Designing a nanobody against the alpha-fimbriae chaperone protein

The target is the alpha-fimbriae chaperone protein from Gammaproteobacteria, or possibly one domain of it: MWFHSSIDPRRGTLKNNGTLRVPLREIGICDADSSCKWIKEDATIYPDTERKLKTLTKTQGQKYKFRYFNWVNKTAEEADLPVVQ

The starting nanobody, numbered sequentially rather than by an antibody scheme, is: QVQLVESGGGLVQAGDSLRLSCAASGRISGNLLFAWFRQAPGKEREFVAAIHWRRSVTYYADSVRGRFTISKDNAKNTVNLRMNSLKSEDTAIYYCAAIDLDYEDDDDDDNPFRYWGQGTQVTVSS

Predicted starting complex, target first:
């Protein structure tokens, strides 16, 4: 909700749908078995904006996660990254 | 500029409830994020709860979720913290803080909240 984001793997973009800015650190590209390859993506993504990801292209059928810094409570967090419809 | 003044602290027994208020004055924009922090003796200041002024979306630290409720009163320009089921470990100075999300300062990584009150003491005895 605060850091809610979504990914469009066909366009290679991440959109911040939340209320607070997202200091993004990594994107996880995960298999059905929850085994993930983590790619560095060091950027701050502001609410209602999209960012073109440097390394995410032509990926399909995978689950996604992201790692970000929660600057409100100063913790590193990891959450699911839903795919846009 | 935003000024913040906390009130409502005091000495209570474990299991009691207490209501803190944070009176905000100055330029209260809708994109302000208000938060309560607390600091116990010998510990670092820690996040307690937050509320976005316009959107009314709330967020809680795990240690207080289910016991504390943050809310706002638009007419009085106040942000409130209702603390139920108080424990001795809730003893701390409680601070109201705010950040204007339209004017964020990337240089202050340690303390992004720009506006702070003077604090109000909450003491919970067993």
């Amino acid at each position: 909700m605060w850091f809610h984001s979504s990914i469009d793997p066909r366009r290679g973009t991440l959109k911040n749908n939340g209320t607070l800015r997202v200091p993004l650190r990594e994107i996880g590209i995960c298999d059905a078995d929850s085994s993930c390859k983590w790619i560095k993506e060091d950027a701050t993504i502001y609410p209602d904006t999209e960012r073109k990801l440097k390394t995410l292209t032509k990926t399909q059928g995978q689950k996604y996660k992201f790692r970000y810094f929660n600057w409100v409570n100063k913790t590193a967090e990891e959450a699911d990254l839903p795919v846009v419809q | 500029q935003v000024q913040l003044v906390e009130s409502g602290g005091g000495l209570v027994q474990a299991g009691d409830s207490l209501r803190l208020s944070c009176a905000a004055s100055g330029r209260i924009s809708g994109n302000l994020l208000f938060a309560w922090f607390r600091q116990a003796p010998g510990k670092e200041r820690e996040f307690v709860a937050a509320i976005h002024w316009r959107r009314s979306v709330t967020y809680y630290a795990d240690s207080v979720r289910g016991r504390f409720t943050i809310s706002k009163d638009n007419a009085k320009n106040t942000v409130n913290l209702r603390m139920n089921s108080l424990k001795s470990e809730d003893t701390a100075i409680y601070y109201c803080a705010a950040i204007d999300l339209d004017y964020e300062d990337d240089d202050d990584d340690d303390n992004p909240f720009r506006y702070w009150g003077q604090g109000t003491q909450v003491t919970v005895s067993s």

All structures and binding effects described here come from computer prediction, not from laboratory measurement.

The first step makes two edits in the nanobody's CDR3 loop, p.Ile99Trp and p.Glu104Gln. Ile99 rests against the target's Trp71, while Glu104 only grazes its Tyr46. Predicted binding is weaker, so the starting sequence remains the working design. The variant cannot be placed reliably on the target. A bulky indole may crowd Trp71, though the lost negative charge could also matter.

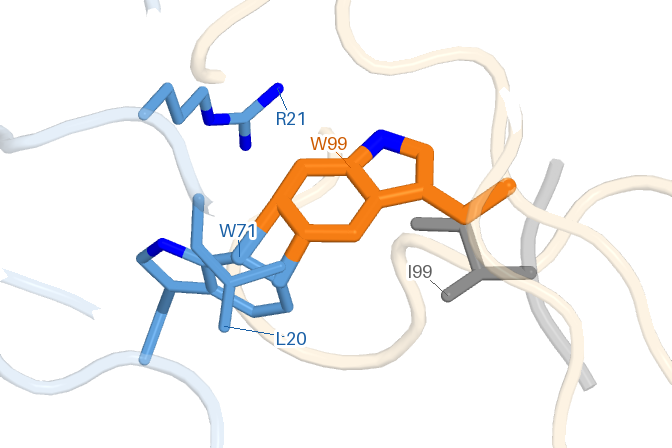
The p.Ile99Trp edit, with the old side chain in gray, the new one in orange, and target Leu20, Arg21 and Trp71 in blue. Dashes in these pictures mark polar contacts in a single prediction; only those that persist from model to model count as bonds in the text.

Next come p.Val57Ser in CDR2 and p.Asp107Asn in CDR3. Val57 lies against target Trp2, and Asp107 has no lasting partner. Predicted binding is about the same, and neither edit is kept. Ser57 makes a hydrogen bond to Trp2, but a backbone hydrogen bond between binder Thr58 and that tryptophan disappears, so gain and loss may cancel.

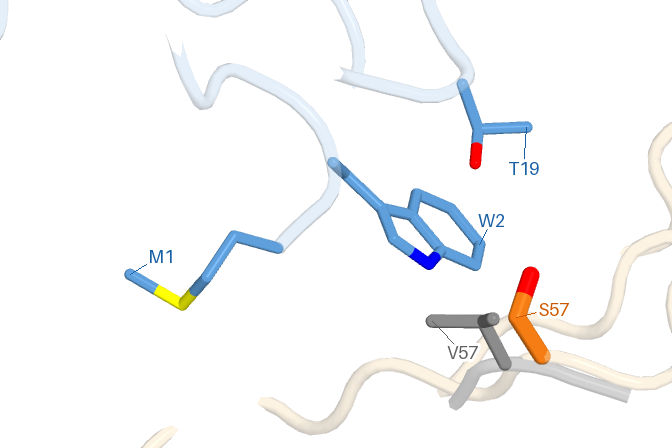
The p.Val57Ser edit beside target Met1, Trp2 and Thr19.

The edit p.Leu101Phe replaces a CDR3 leucine that touches both Leu20 and Trp71 of the target. This variant is predicted to bind worse and is dropped. Its contacts are too uncertain to read. Phenylalanine is still hydrophobic, so the trouble may be the size or flatness of its ring.

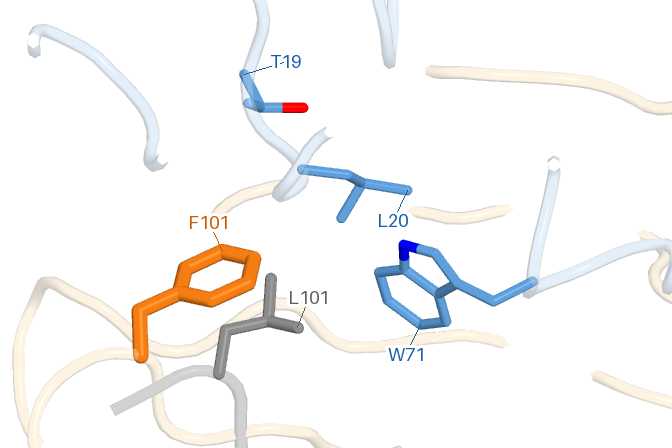
The p.Leu101Phe edit with target Thr19, Leu20 and Trp71.

In CDR2, p.Tyr59Arg changes a residue that leans on target Trp2 and hydrogen bonds to Asn70 and Asn73. Predicted binding is weaker, and the tyrosine stays. No dependable pose emerges. Arginine can donate hydrogen bonds, but its flexible, charged side chain may cover this partly nonpolar surface poorly.

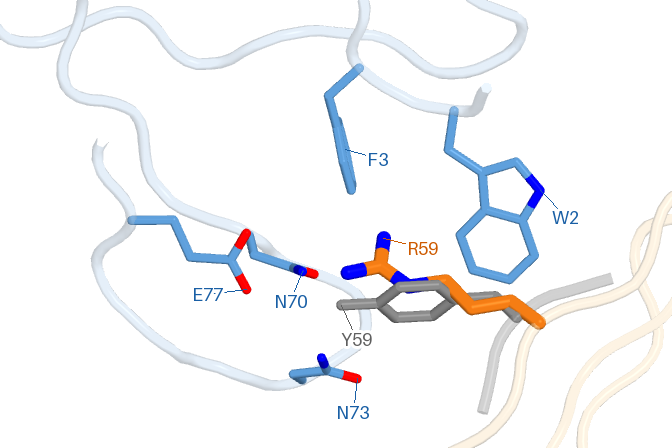
The p.Tyr59Arg edit near target Trp2, Asn70 and Asn73.

With p.Leu101His, the leucine against target Leu20 and Trp71 becomes a small polar ring. The result is predicted to bind worse and is set aside. Again the placement is unclear, but two different rings have now fared poorly here, which suggests a preference for leucine's branched, nonpolar shape.

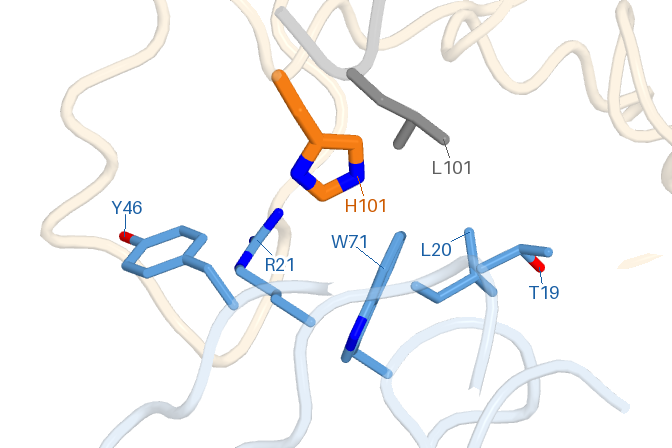
The p.Leu101His edit near target Leu20, Tyr46 and Trp71.

The following step pairs p.Val57Lys with p.Pro112Thr. Each old residue meets a target tryptophan: Val57 touches Trp2, and Pro112 in CDR3 touches Trp71. Predicted binding is weaker, so both edits are discarded. There is no trustworthy structure to inspect. A charge beside Trp2 could be responsible, as could the loss of the proline ring that stiffens the loop.

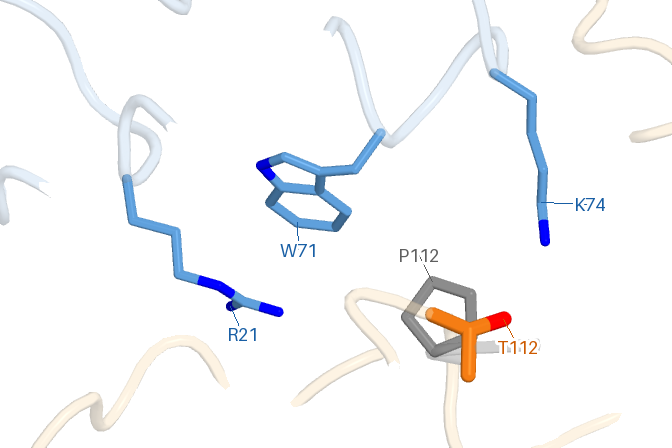
The p.Pro112Thr edit with target Arg21, Trp71 and Lys74.

Another pair is p.Leu33Ile and p.Asp109Ser. Leu33 in CDR1 contacts target Trp2 and Leu20, while Asp109 in CDR3 just brushes Lys74. The variant is predicted to bind worse, and the working design stands. With the pose unresolved, two explanations remain open: isoleucine branches closer to the backbone and may fit differently, and serine removes a charge near a target lysine.

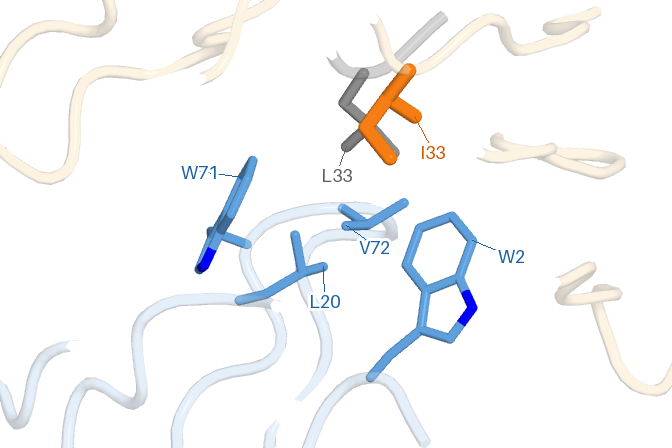
The p.Leu33Ile edit among target Trp2, Leu20, Trp71 and Val72.

Then p.Leu101Phe returns alongside p.Glu104Leu, altering the contact with target Leu20 and Trp71 and the faint one with Tyr46. Predicted binding is weaker, and neither is carried forward. The new contacts cannot be assigned. Since the phenylalanine is unfavorable by itself, this says little about position 104.

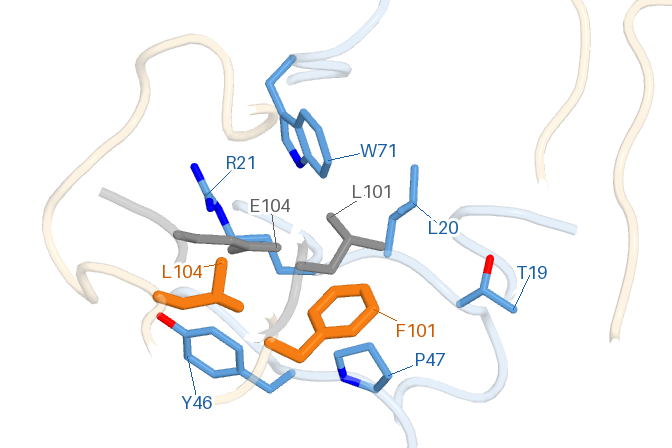
The p.Leu101Phe and p.Glu104Leu edits near target Leu20, Arg21, Tyr46 and Trp71.

Two CDR2 edits, p.Ala50Tyr and p.Val57Met, enlarge side chains around target Trp2, which Ala50 scarcely reaches and Val57 sits against. Together they give weaker predicted binding and are left out. The nanobody finds no convincing position, perhaps because there is too little room around the tryptophan for the added bulk.

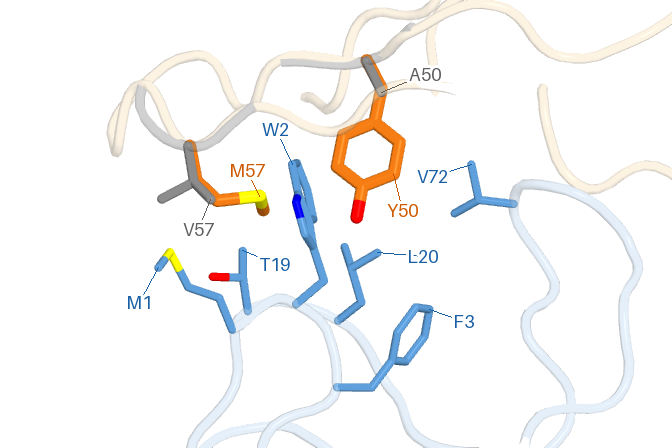
The p.Val57Met and p.Ala50Tyr edits, laid onto the earlier design's pose, near target Trp2, Leu20 and Val72.

The edit p.Asp109Glu lengthens the acidic residue that skims target Lys74 by one carbon. Predicted binding hardly changes, so aspartate remains. Glu109 forms a salt bridge with target Arg25 and touches Phe69, while binder Tyr59 loses its hydrogen bond to target Asn70. That loss may offset the new contacts.

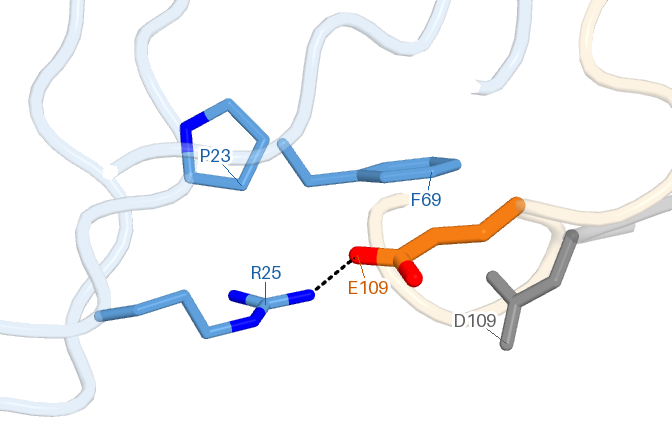
The p.Asp109Glu edit with target Pro23, Arg25 and Phe69.

Back in CDR1, p.Leu33Lys replaces the leucine that meets target Trp2 and Leu20. The lysine version is predicted to bind worse and is not kept. Its pose is uncertain, but a likely cost is stripping water from a charged amine to fit it beside nonpolar side chains.

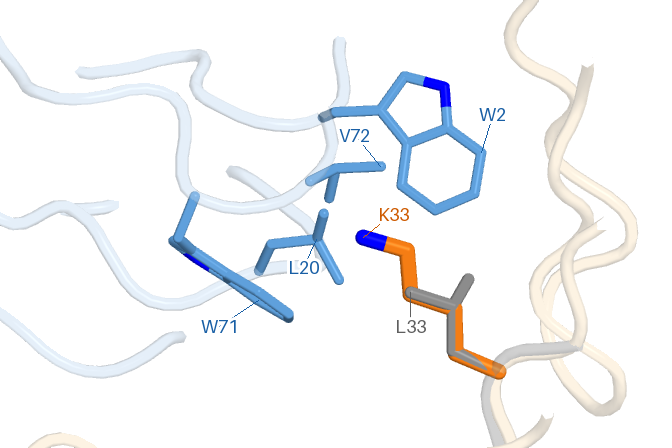
The p.Leu33Lys edit, laid onto the earlier design's pose, with target Trp2, Leu20, Trp71 and Val72.

The next step combines p.His52Gln and p.Val57Ser in CDR2, where His52 rests on target Thr19 and Val57 on Trp2. Predicted binding is stronger, and both edits enter the working design. Gln52 hydrogen bonds to Thr19, Ser57 does so to Trp2, and both lie against that tryptophan. Farther off, binder Asp106 meets target Tyr46 and binder Asp109 forms a salt bridge with target Arg21, although binder Thr58 and Tyr59 lose their hydrogen bonds to target Trp2 and Asn70, respectively.

Neutral polar side chains seem to suit this spot. The serine brought no gain in its earlier pairing, which points to the glutamine or the combination, but neither edit is tested alone.

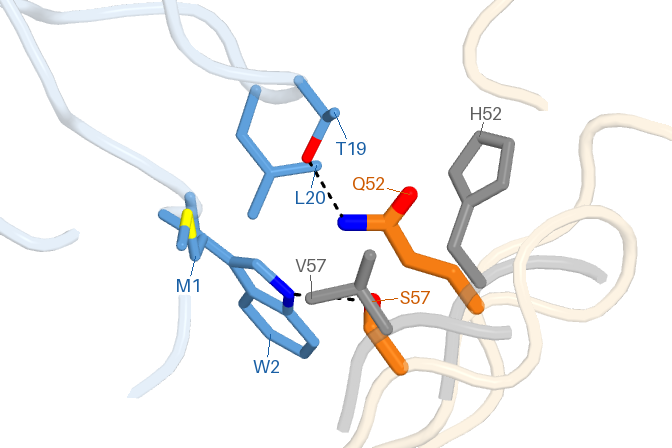
The p.His52Gln and p.Val57Ser edits beside target Met1, Trp2, Thr19 and Leu20.

On this background come p.Thr58Met and p.Asp106Tyr. Thr58 now has only a glancing contact with target Trp2, and Asp106 lies against Tyr46. The variant is predicted to bind about as well, and the edits are not adopted. Met58 stays peripheral, and Tyr106 holds no steady contact, suggesting that the contact with target Tyr46 contributes little.

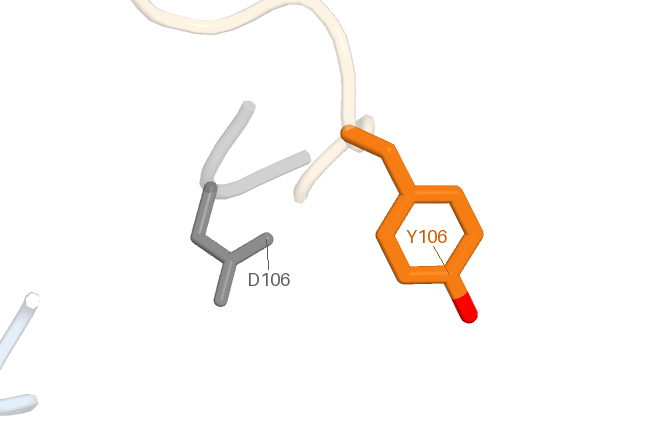
The p.Asp106Tyr edit, with the old binder laid onto the new pose and no target residue close enough to draw.

The single edit p.Asp110Asn turns an acid into an amide at a CDR3 position that has a backbone hydrogen bond with target Lys74. This design is predicted to bind better and becomes the working design. Asn110 keeps the same bond, so the contacts do not explain the gain. One possibility is less repulsion within a loop crowded with aspartates.

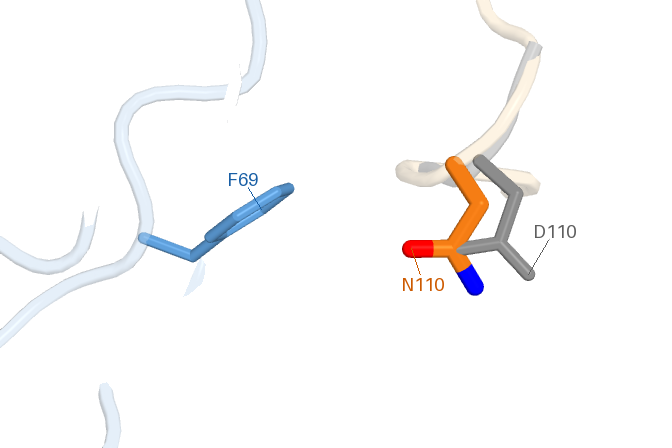
The p.Asp110Asn edit near target Phe69.

Now p.Leu33Gln is joined by p.Asn110Ile. In the working design, Leu33 touches target Trp2 and Trp71, and Asn110 has the backbone bond with Lys74. Predicted binding is far weaker, and both edits are rejected. No reliable complex emerges. Glutamine may be too polar for the space between the tryptophans, or isoleucine may distort the loop, and the two effects cannot be separated.

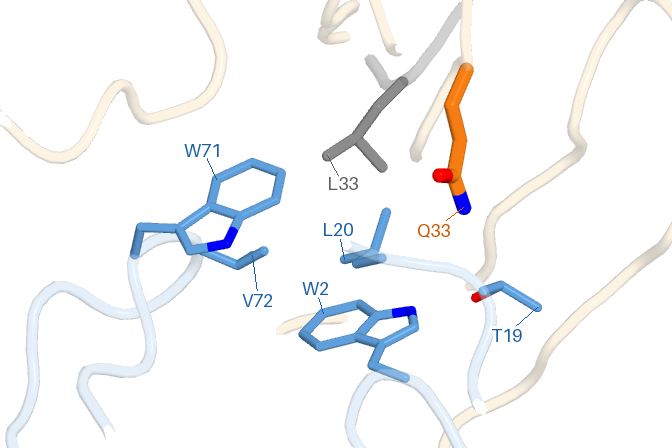
The p.Leu33Gln edit among target Trp2, Leu20, Trp71 and Val72.

With p.Pro112Val, the proline against target Trp71 is changed on its own. The outcome is weaker predicted binding, so proline stays. Val112 leaves Trp71 and only skirts Lys74, while binder Asp109 loses its salt bridge to target Arg21 and its contacts with Pro23 and Phe69. The proline probably both covers the tryptophan and holds the neighboring loop in shape.

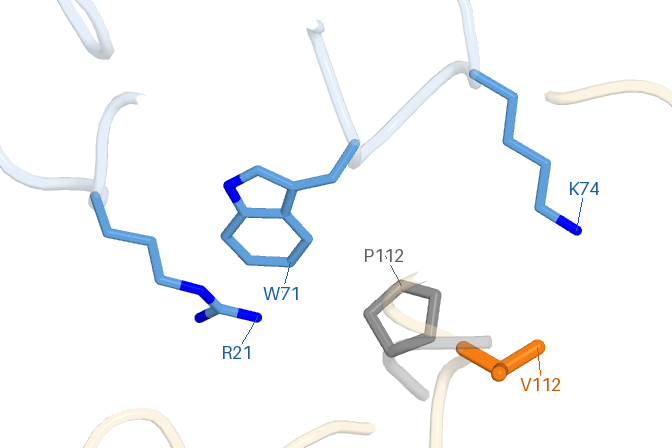
The p.Pro112Val edit with target Arg21, Trp71 and Lys74.

The edits p.Tyr59Leu and p.Phe113Tyr arrive together. Tyr59 sits on target Trp2 and hydrogen bonds to Asn73, while Phe113 in CDR3 hardly reaches Val72. The pair makes predicted binding stronger, and both are carried forward. Leu59 nestles against target Trp2, Val72 and Asn73, and Tyr113 presses on Val72 and hydrogen bonds to its backbone. Binder Leu33 also shifts from target Trp71 to Leu20 and Val72. Closer packing around Val72 and the added hydroxyl are both plausible reasons, so neither edit can take sole credit.

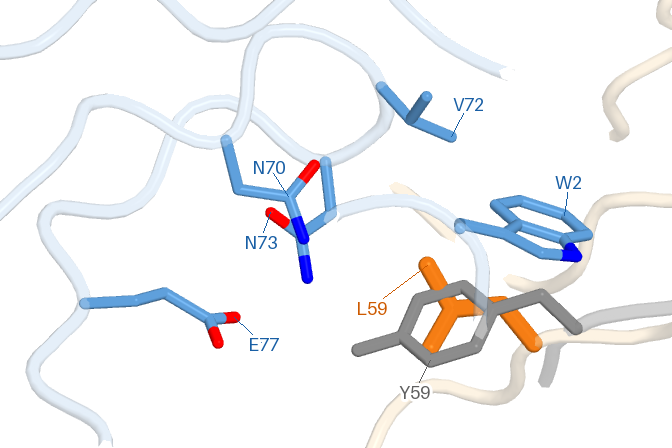
The p.Tyr59Leu edit near target Trp2, Asn70, Val72 and Asn73.

Another step restores tyrosine with p.Leu59Tyr and adds p.Tyr113Lys. Both outgoing residues touch target Val72, with Leu59 also meeting Trp2 and Asn73, and Tyr113 bonding to the valine's backbone. The variant is predicted to bind far worse, and the working design is unchanged. Tyr59 touches only Trp2, and Lys113 finds no stable partner. Binder Ser57 no longer lies against Trp2, binder Asp109 moves from target Pro23 and Phe69 to Thr44, and binder Asn110 picks up Phe69. Since earlier working designs tolerate Tyr59, the lysine is the likelier cause, though it is not isolated.

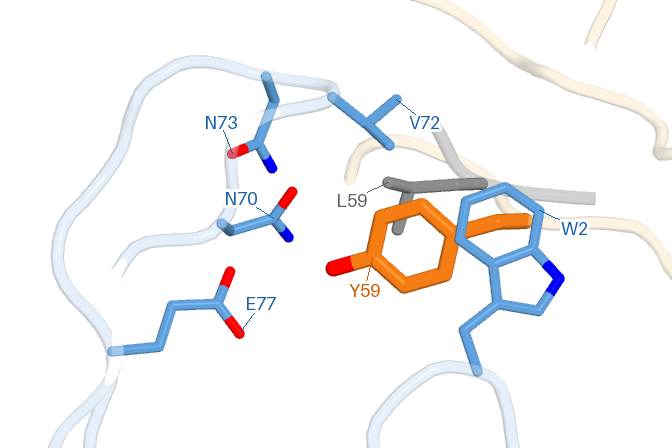
The p.Leu59Tyr edit near target Trp2, Asn70, Val72 and Asn73.

The best design overall carries p.His52Gln, p.Val57Ser, p.Tyr59Leu, p.Asp110Asn and p.Phe113Tyr. It is predicted to bind far better than the start, with moderate confidence in the modelled interface. Its sequence is: QVQLVESGGGLVQAGDSLRLSCAASGRISGNLLFAWFRQAPGKEREFVAAIQWRRSSTLYADSVRGRFTISKDNAKNTVNLRMNSLKSEDTAIYYCAAIDLDYEDDDDDNNPYRYWGQGTQVTVSS

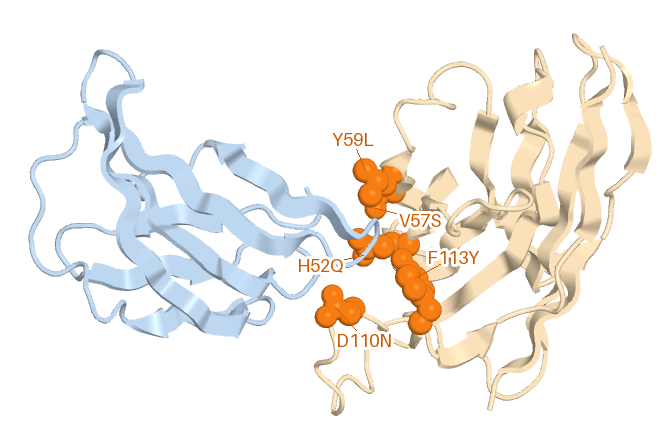
The whole final complex, with the target in pale blue, the binder in pale orange, and side chains that differ from the start as orange spheres.

The predictions favor a binder that covers the target's nonpolar loop residues Trp2, Leu20, Trp71 and Val72 with closely fitting hydrophobic side chains. On the nanobody, these are leucines at 33, 59 and 101, isoleucine at 99 and proline at 112, supported by framework Phe47 and the small Ala50.

Around that core, they favor neutral residues that make hydrogen bonds: binder Gln52 to target Thr19, Ser57 to Trp2, Tyr113 to the backbone of Val72, and Asn110 through a backbone bond with Lys74. Of these, only Asn110 shows its benefit as a single edit. Charge has a place where it finds a partner, as binder Glu104 and Asp109 do in target Arg21.

The predictions argue against rings at binder position 101, positive charge at 33 or 59, and losing Pro112. Less certainly, because the edits come in pairs, they also disfavor bulky aromatics at 50 and 99, isoleucine or glutamine at 33, and lysine at 57 or 113.